Scientist: The target is a DUF2513 domain-containing protein from Adlercreutzia equolifaciens: MARLRTAETGRTSIMGAASSMRRDMDLVRRILIAMEESDDGVVDGEALVSDAHDLRSVAYHFAIMQQAGFLTAMVGDTVTGEVQSAFADGLTWQGQDFLASIRSDKVWAKIKLALRKSIGSASWETIRSVGVKLGTAALEAQLGI

The starting design is a 63-residue minibinder: GLTRQEKILAIIIAKAIKAGEKLPLKNYPPEAQKRIRYVEKYLSPDQSEEEAIKILEVYKAMQ

In silico complex, binder last:
């Protein structure tokens, strides 16, 4: 229905000029947790705005997470191309599964240490796989196996 | 009643109207364009998102 506005000549003028259009995995995790905790599965992007991320950045994250199959989103942009509103409106089972691999605060801290500077560019599958391995190791230690 | 996506569309329209902003109609599917135009016709900038939802419910019921 509503979706991110894209220029017909590509995204170079808008996306290339926005130096903050980088994937931030802390925000990705926050979005997924917010969607999981939402009664109706809908998250208003305004609720995720912070000093680190304006609404344009939040909408960008919705878009790349939708492309990954983790969620669906609806974005209201203006005729001038500004993002005026953004909503994540459906958490997919793939998004739930991905969140499960990174949800634990302890596991998440370990993922960030293991990947360090690479976490922003690492594939979704790499992050998921590392999270599963570290989560399994933590569970085995807890159970004494 | 309205689907979740229809309610979100009504909210998007209401936020644009309140801000005095225009949604780029030609970027929306034709059915969404009709809904945007209908809500824009009946919703005043002072009215709430809940009123926008009700206006779209009336539109849907008339179809």

Where do they meet?

Colleague: All structures and binding outcomes here come from computation, not measurement. The binder's first helix lies across a hydrophobic patch formed by target V42, M74 and F87. At its edge, binder R4 hydrogen-bonds to the backbone of target D40 and D89, and binder Q5 to D89. The binder's following loop meets target T78 and V79, with binder K22 pairing backbone to backbone with V79.

Scientist: Binder K15, in that helix, rests on target F87. Is K15→Y an improvement or a regression?

Colleague: A large predicted regression. The model finds no reliable placement for this design, so the cause is unclear. A rigid ring may not fit where the flexible lysine lies.

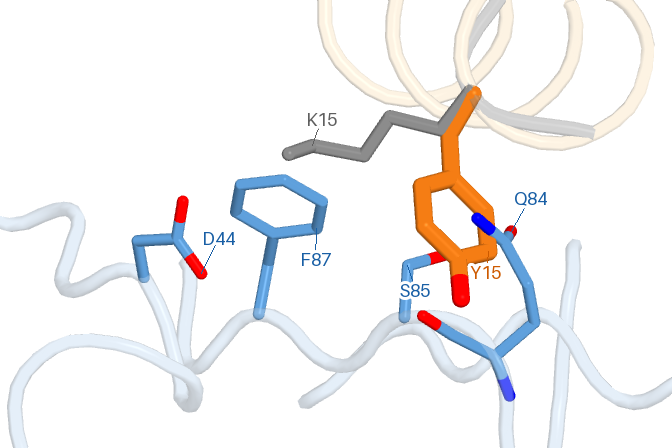
K15→Y laid onto the earlier pose near target D44 and F87, with the old side chain gray, the new one orange and target residues blue. The close-ups each come from a single predicted structure, whose polar contacts are dashed; the text follows the consensus of the predictions, so the two can differ.

Scientist: Binder I8 sits against target V42, M74, F87 and D89. Is binding gained or reduced with I8→E?

Colleague: Sharply reduced in the prediction, with no convincing docked arrangement. Burying a negative charge among hydrophobic residues, beside an aspartate, is probably costly.

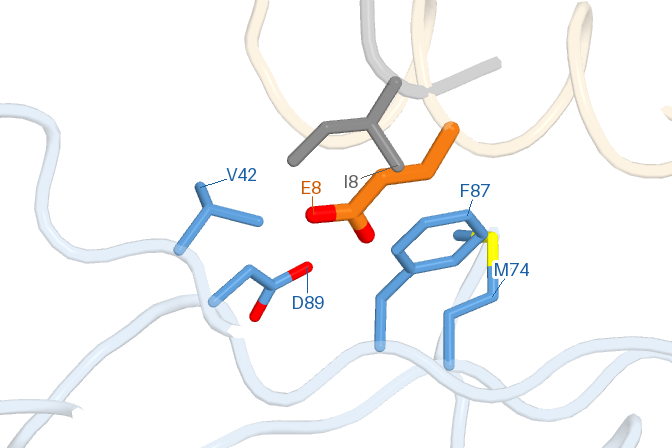
I8→E with target V42, M74, F87 and D89.

Scientist: Next along the helix, binder L9 touches target M1. What is the expected outcome of L9→I?

Colleague: Probably diminished binding. The isoleucine meets target L4 and M74, and binder I12 also reaches target L4. Those new contacts don't explain the decline.

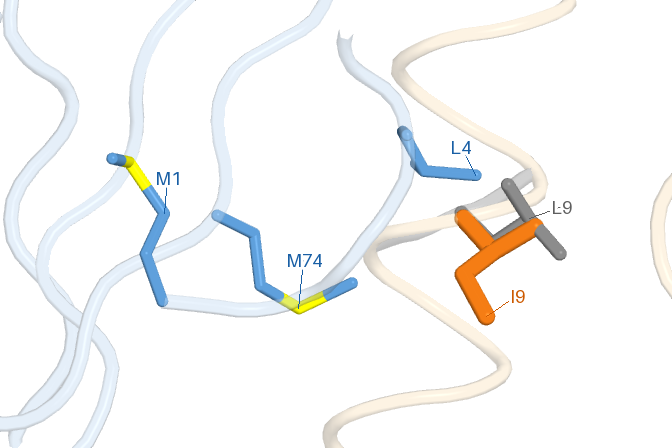
L9→I with target M1, L4 and M74.

Scientist: In the binder's loop, P24 leans on target T78 and V79. Does P24→S cost us anything?

Colleague: No, predicted binding rises greatly, making this the best design so far. Serine stays against target V79 and forms a backbone hydrogen bond with target D77. Binder L9 now meets target M74, binder L23 meets target G76, and binder Y28 hydrogen-bonds to the backbone of target V75. Proline lacks an amide hydrogen and restricts the backbone, so replacing it probably lets the loop pair with the target's strand.

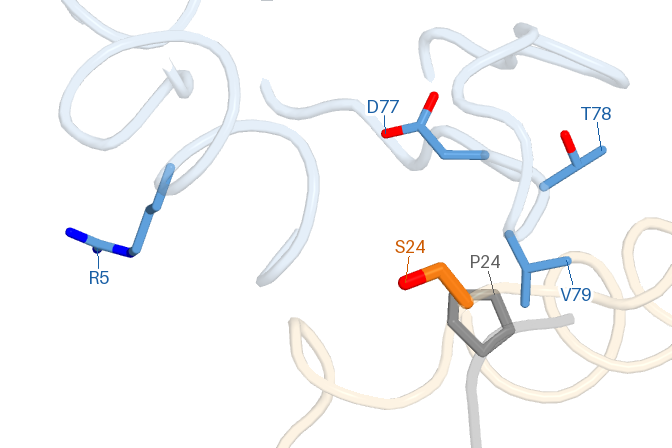
P24→S with target D77, T78 and V79.

Scientist: With S24 carried forward, does I8→H, at the binder position facing target V42, M74, F87 and D89, impair binding?

Colleague: Yes, modelled binding is badly impaired. Histidine keeps those neighbors except M74. Binder Q5 loses its bond to target D89, and binder K15 leaves target F87 for a salt bridge with D44, while binder S24 settles against target D77. A flat, polar ring probably fills this hydrophobic spot poorly.

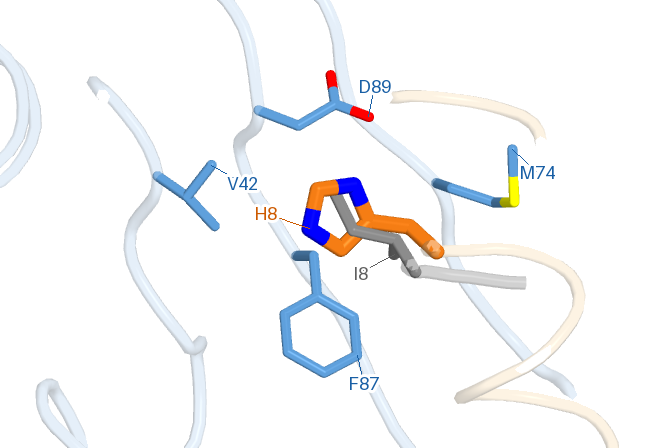
I8→H with target V42, M74, F87 and D89.

Scientist: Binder loop residue N27 only grazes target R3 and T6. Is N27→Y a step up or down from the best design so far?

Colleague: Neither; it is predicted to perform on par, so N27 stays. Tyrosine reaches target T12, but that contact outside the main site seems to add little.

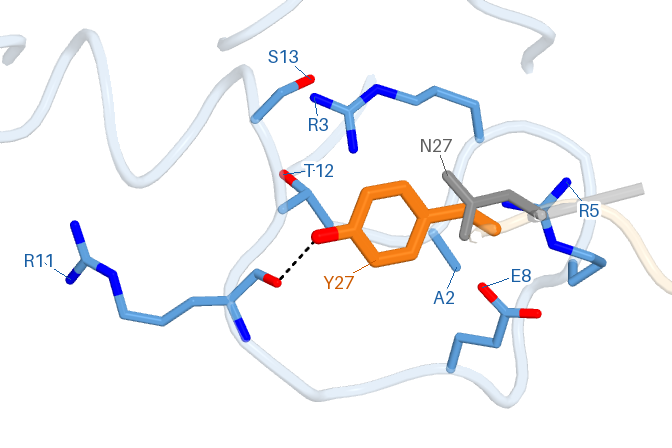
N27→Y with target R3, R11 and T12.

Scientist: Binder L23, also in the loop, lies on target G76. Does L23→F raise or lower binding?

Colleague: It lowers predicted binding steeply. The ring still touches G76, but binder L9 loses target M74. Glycine leaves the target's backbone open to close packing, and a bulkier group there may disturb how the helix sits.

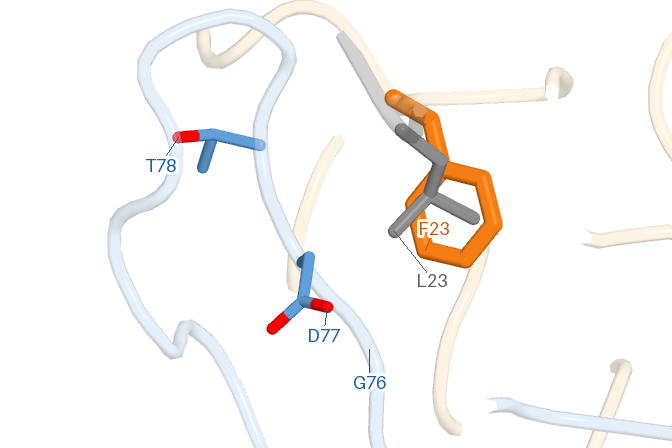
L23→F with target G76, D77 and T78.

Scientist: Binder loop residue Y28 hydrogen-bonds to the backbone of target V75. What should we expect from Y28→F?

Colleague: Probably improved binding, and this becomes the best design so far. Without the hydroxyl the bond is gone, and the ring only brushes target M74 and V75, while binder E21 gains contact with target Q84. Perhaps the bond does not repay the cost of taking the hydroxyl out of water, but the contacts don't settle it.

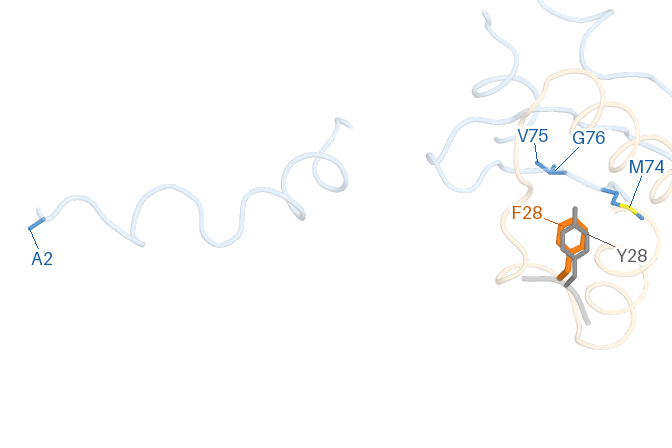
Y28→F with target M74, V75 and G76.

Scientist: We now carry S24 and F28. Binder S24 pairs with the backbone of target D77 and touches D77 and V79. Is there a price for S24→Y?

Colleague: None predicted; binding holds, and serine stays. Tyrosine keeps the backbone bond and lies against target T78 and V79, while binder E21 loses target Q84. The backbone seems to matter more here than the side chain.

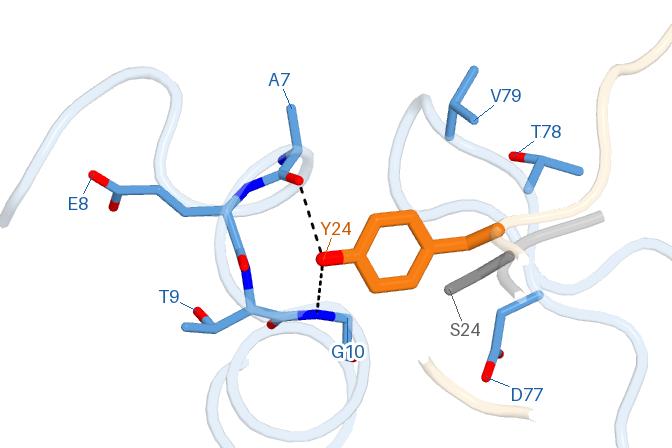
S24→Y with target D77, T78 and V79.

Scientist: Does L23→Y, at the binder's contact with target G76, harm binding?

Colleague: Yes, severely, by the prediction. The binder shifts, with tyrosine touching target G76 and A2 and pairing with the backbone of A2. Binder S24 loses its bond to target D77, and binder L9 loses target M74. Accommodating the ring probably pulls the loop off its pairing.

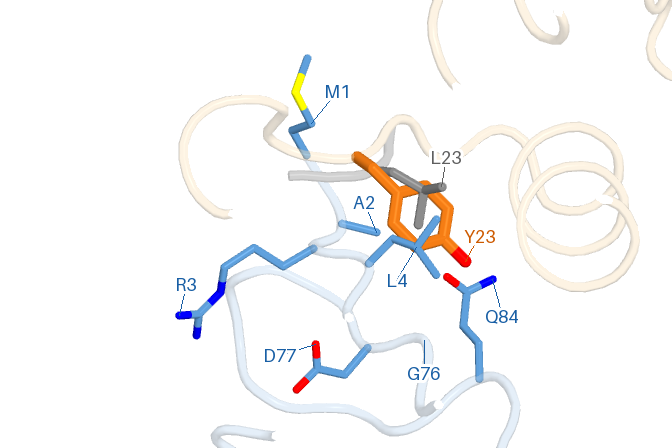
L23→Y with target A2, G76 and D77, the old binder laid onto the new pose.

Scientist: L23→I puts leucine's isomer at that same contact with target G76. Improvement or regression?

Colleague: A large computed regression, and the binder has no dependable position on the target. Isoleucine branches right beside the backbone, which may not suit this loop, though there are no trustworthy contacts to check.

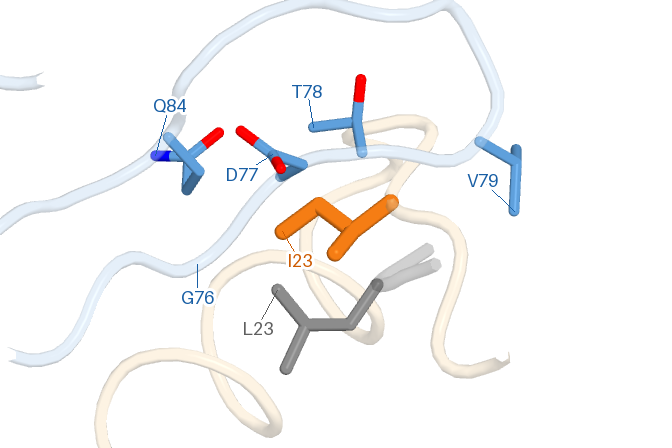
L23→I laid onto the earlier pose near target G76, D77 and Q84.

Scientist: And with L23→Q, replacing the leucine on target G76 with an amide, is binding gained or reduced?

Colleague: Reduced, the model says. Glutamine keeps the G76 contact and hydrogen-bonds to the backbone of target D77. Binder E21, however, leaves target Q84 and comes near the like charge of target E82. That repulsion, or poorer hydrophobic packing, may outweigh the new bond.

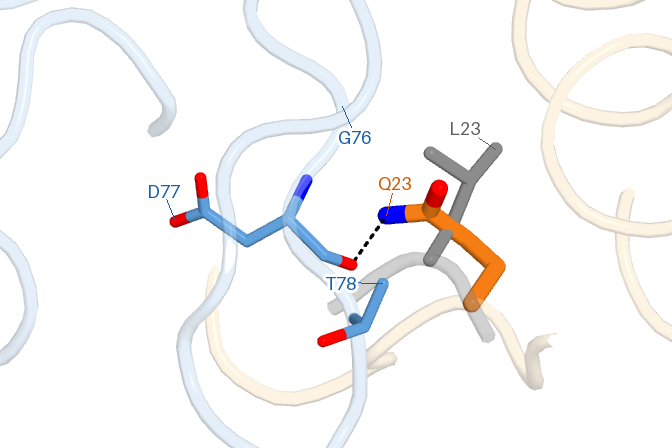
L23→Q with target G76, D77 and T78.

Scientist: Back in the helix, binder I12 presses on target M74 and F87. What is the likely result of I12→F?

Colleague: Much weaker binding is expected. The ring keeps both and spreads onto target V75, G76 and S85. But binder I8 loses target V42, binder L9 loses target M74, and binder K15 trades target F87 for a salt bridge with D44. The extra bulk seems to unseat its neighbors.

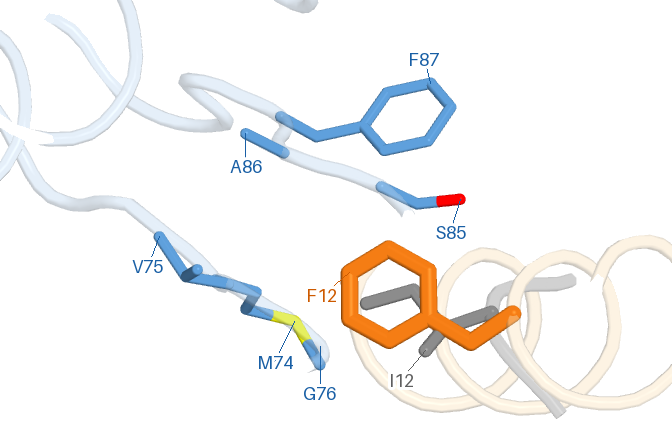
I12→F with target M74, V75, G76, S85 and F87.

Scientist: Does I12→H, at that same spot over target M74 and F87, cost us binding?

Colleague: Yes, much of the predicted binding is lost, and no clear binding mode emerges. Histidine probably offers both an awkward shape and too much polarity for this patch.

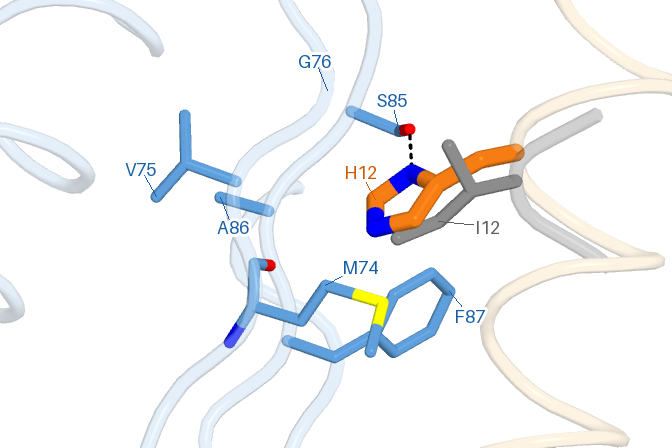
I12→H with target M74, S85 and F87.

Scientist: Binder S24 has its backbone bond to target D77 and its contact with V79. Does S24→L impair binding?

Colleague: No, computed binding is left intact, with no gain to carry forward. Leucine preserves the bond and touches target D77, T78 and V79, while binder E21 loses target Q84. Added hydrophobic surface here apparently buys little.

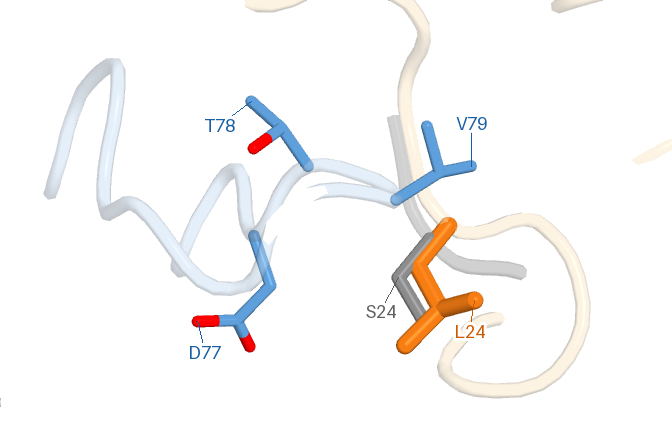
S24→L with target D77, T78 and V79.

Scientist: L23→V shortens the binder side chain that covers target G76. Is that better or worse than the best design so far?

Colleague: Far worse in predicted binding. Valine is off G76 and only skims target S118. Binder R4 loses its bond to the backbone of target D40, and binder K15 and E21 lose target F87 and Q84, respectively. Like isoleucine, valine branches early, and it may also lack the reach.

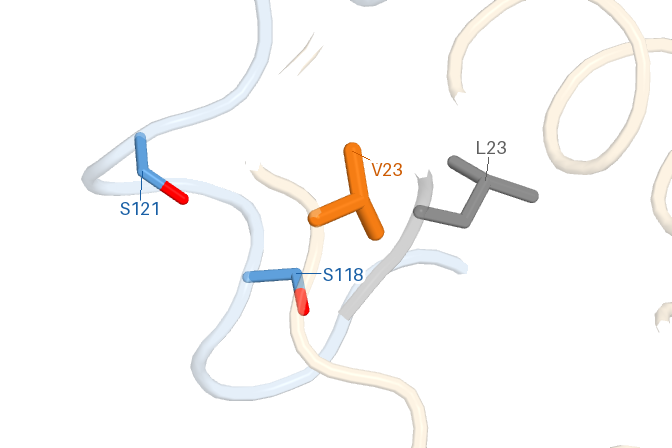
L23→V with target S118 and S121, the old binder laid onto the new pose.

Scientist: Does binding rise or fall with S24→N, where the binder's serine meets target D77 and V79?

Colleague: Neither; it is predicted to be about unchanged, so we keep serine. Asparagine retains the backbone bond to target D77 and touches T78 and V79, while binder E21 again loses target Q84. This too points to a backbone role.

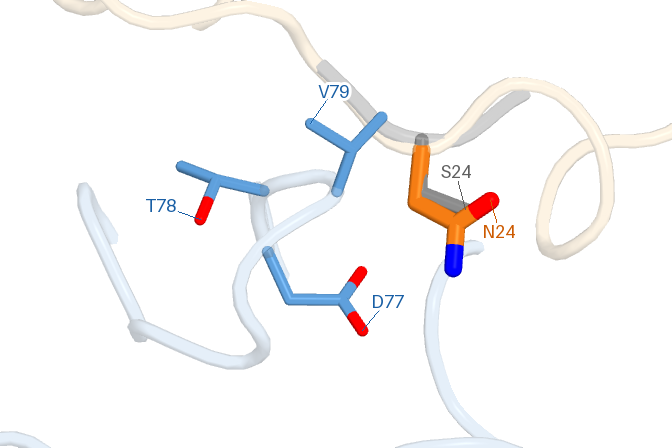
S24→N with target D77, T78 and V79, the old binder laid onto the new pose.

Scientist: Binder helix residue I11 touches target F87. What is the outlook for I11→V?

Colleague: Binding is expected to stay about the same, and isoleucine remains. Valine still reaches F87, so the extra carbon seems dispensable.

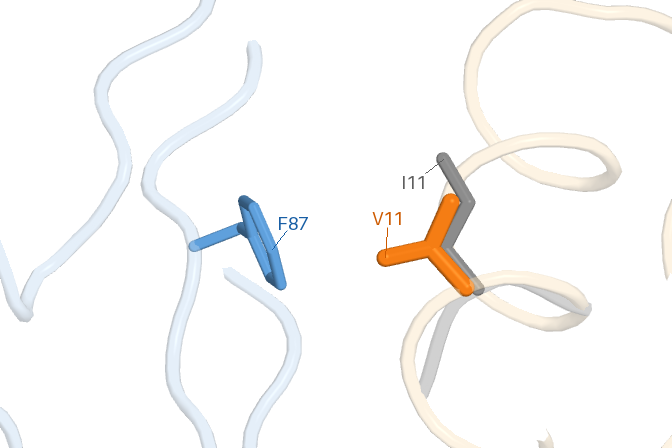
I11→V with target F87.

Scientist: Does I12→W, at the binder's contact with target M74 and F87, weaken binding?

Colleague: Yes, predicted binding falls heavily. The binder moves, and tryptophan lies against target G76, D77, V83, Q84 and S85, hydrogen-bonding to the V83 backbone. Binder I8 loses target V42 and M74, while binder Q5 meets target V42 and F87. Binder R4 swaps its bond to the target D40 backbone for a salt bridge with that residue. The indole is probably too large for the original seat.

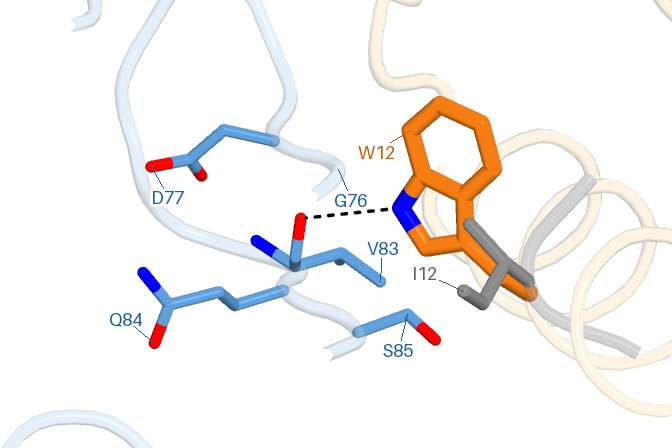
I12→W with target G76, D77, V83, Q84 and S85, the old binder laid onto the new pose.

Scientist: Which design comes out best overall?

Colleague: P24→S + Y28→F, which has a confidently modelled interface and is predicted to bind far better than the start. Its sequence is: GLTRQEKILAIIIAKAIKAGEKLSLKNFPPEAQKRIRYVEKYLSPDQSEEEAIKILEVYKAMQ

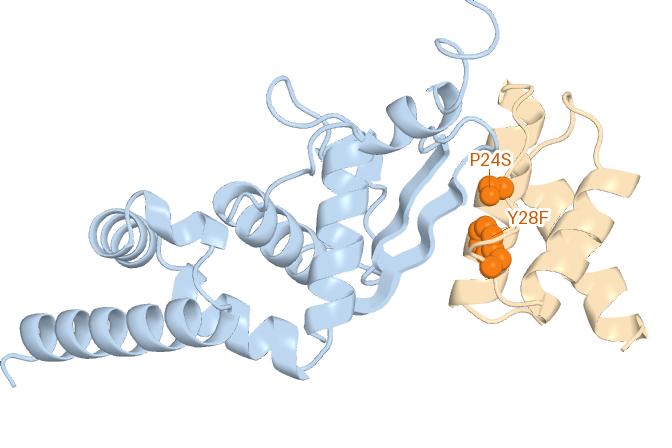
The final complex, with the target pale blue, the binder pale orange, and binder S24 and F28 as orange spheres.

Scientist: So what does this target want from a binder?

Colleague: The predictions favor a helix with compact aliphatic side chains on target V42, M74 and F87. Binder I8 and I12 are central: avoid glutamate or histidine at 8 and aromatic rings at 12. Around them, the binder does best keeping L9 and K15, accepts isoleucine or valine at 11, and hydrogen-bonds at the rim through R4 and Q5, which are untested.

In the binder's loop, they favor backbone pairing of K22 and S24 with target V79 and D77. Position 24 accepts varied side chains, but proline is best avoided. Position 23 prefers leucine over target G76, with rings and early-branching residues faring far worse and glutamine worse. At 28, phenylalanine is favored over tyrosine. Throughout, avoid gaining contacts at the expense of the helix's seating or the loop's backbone pairing.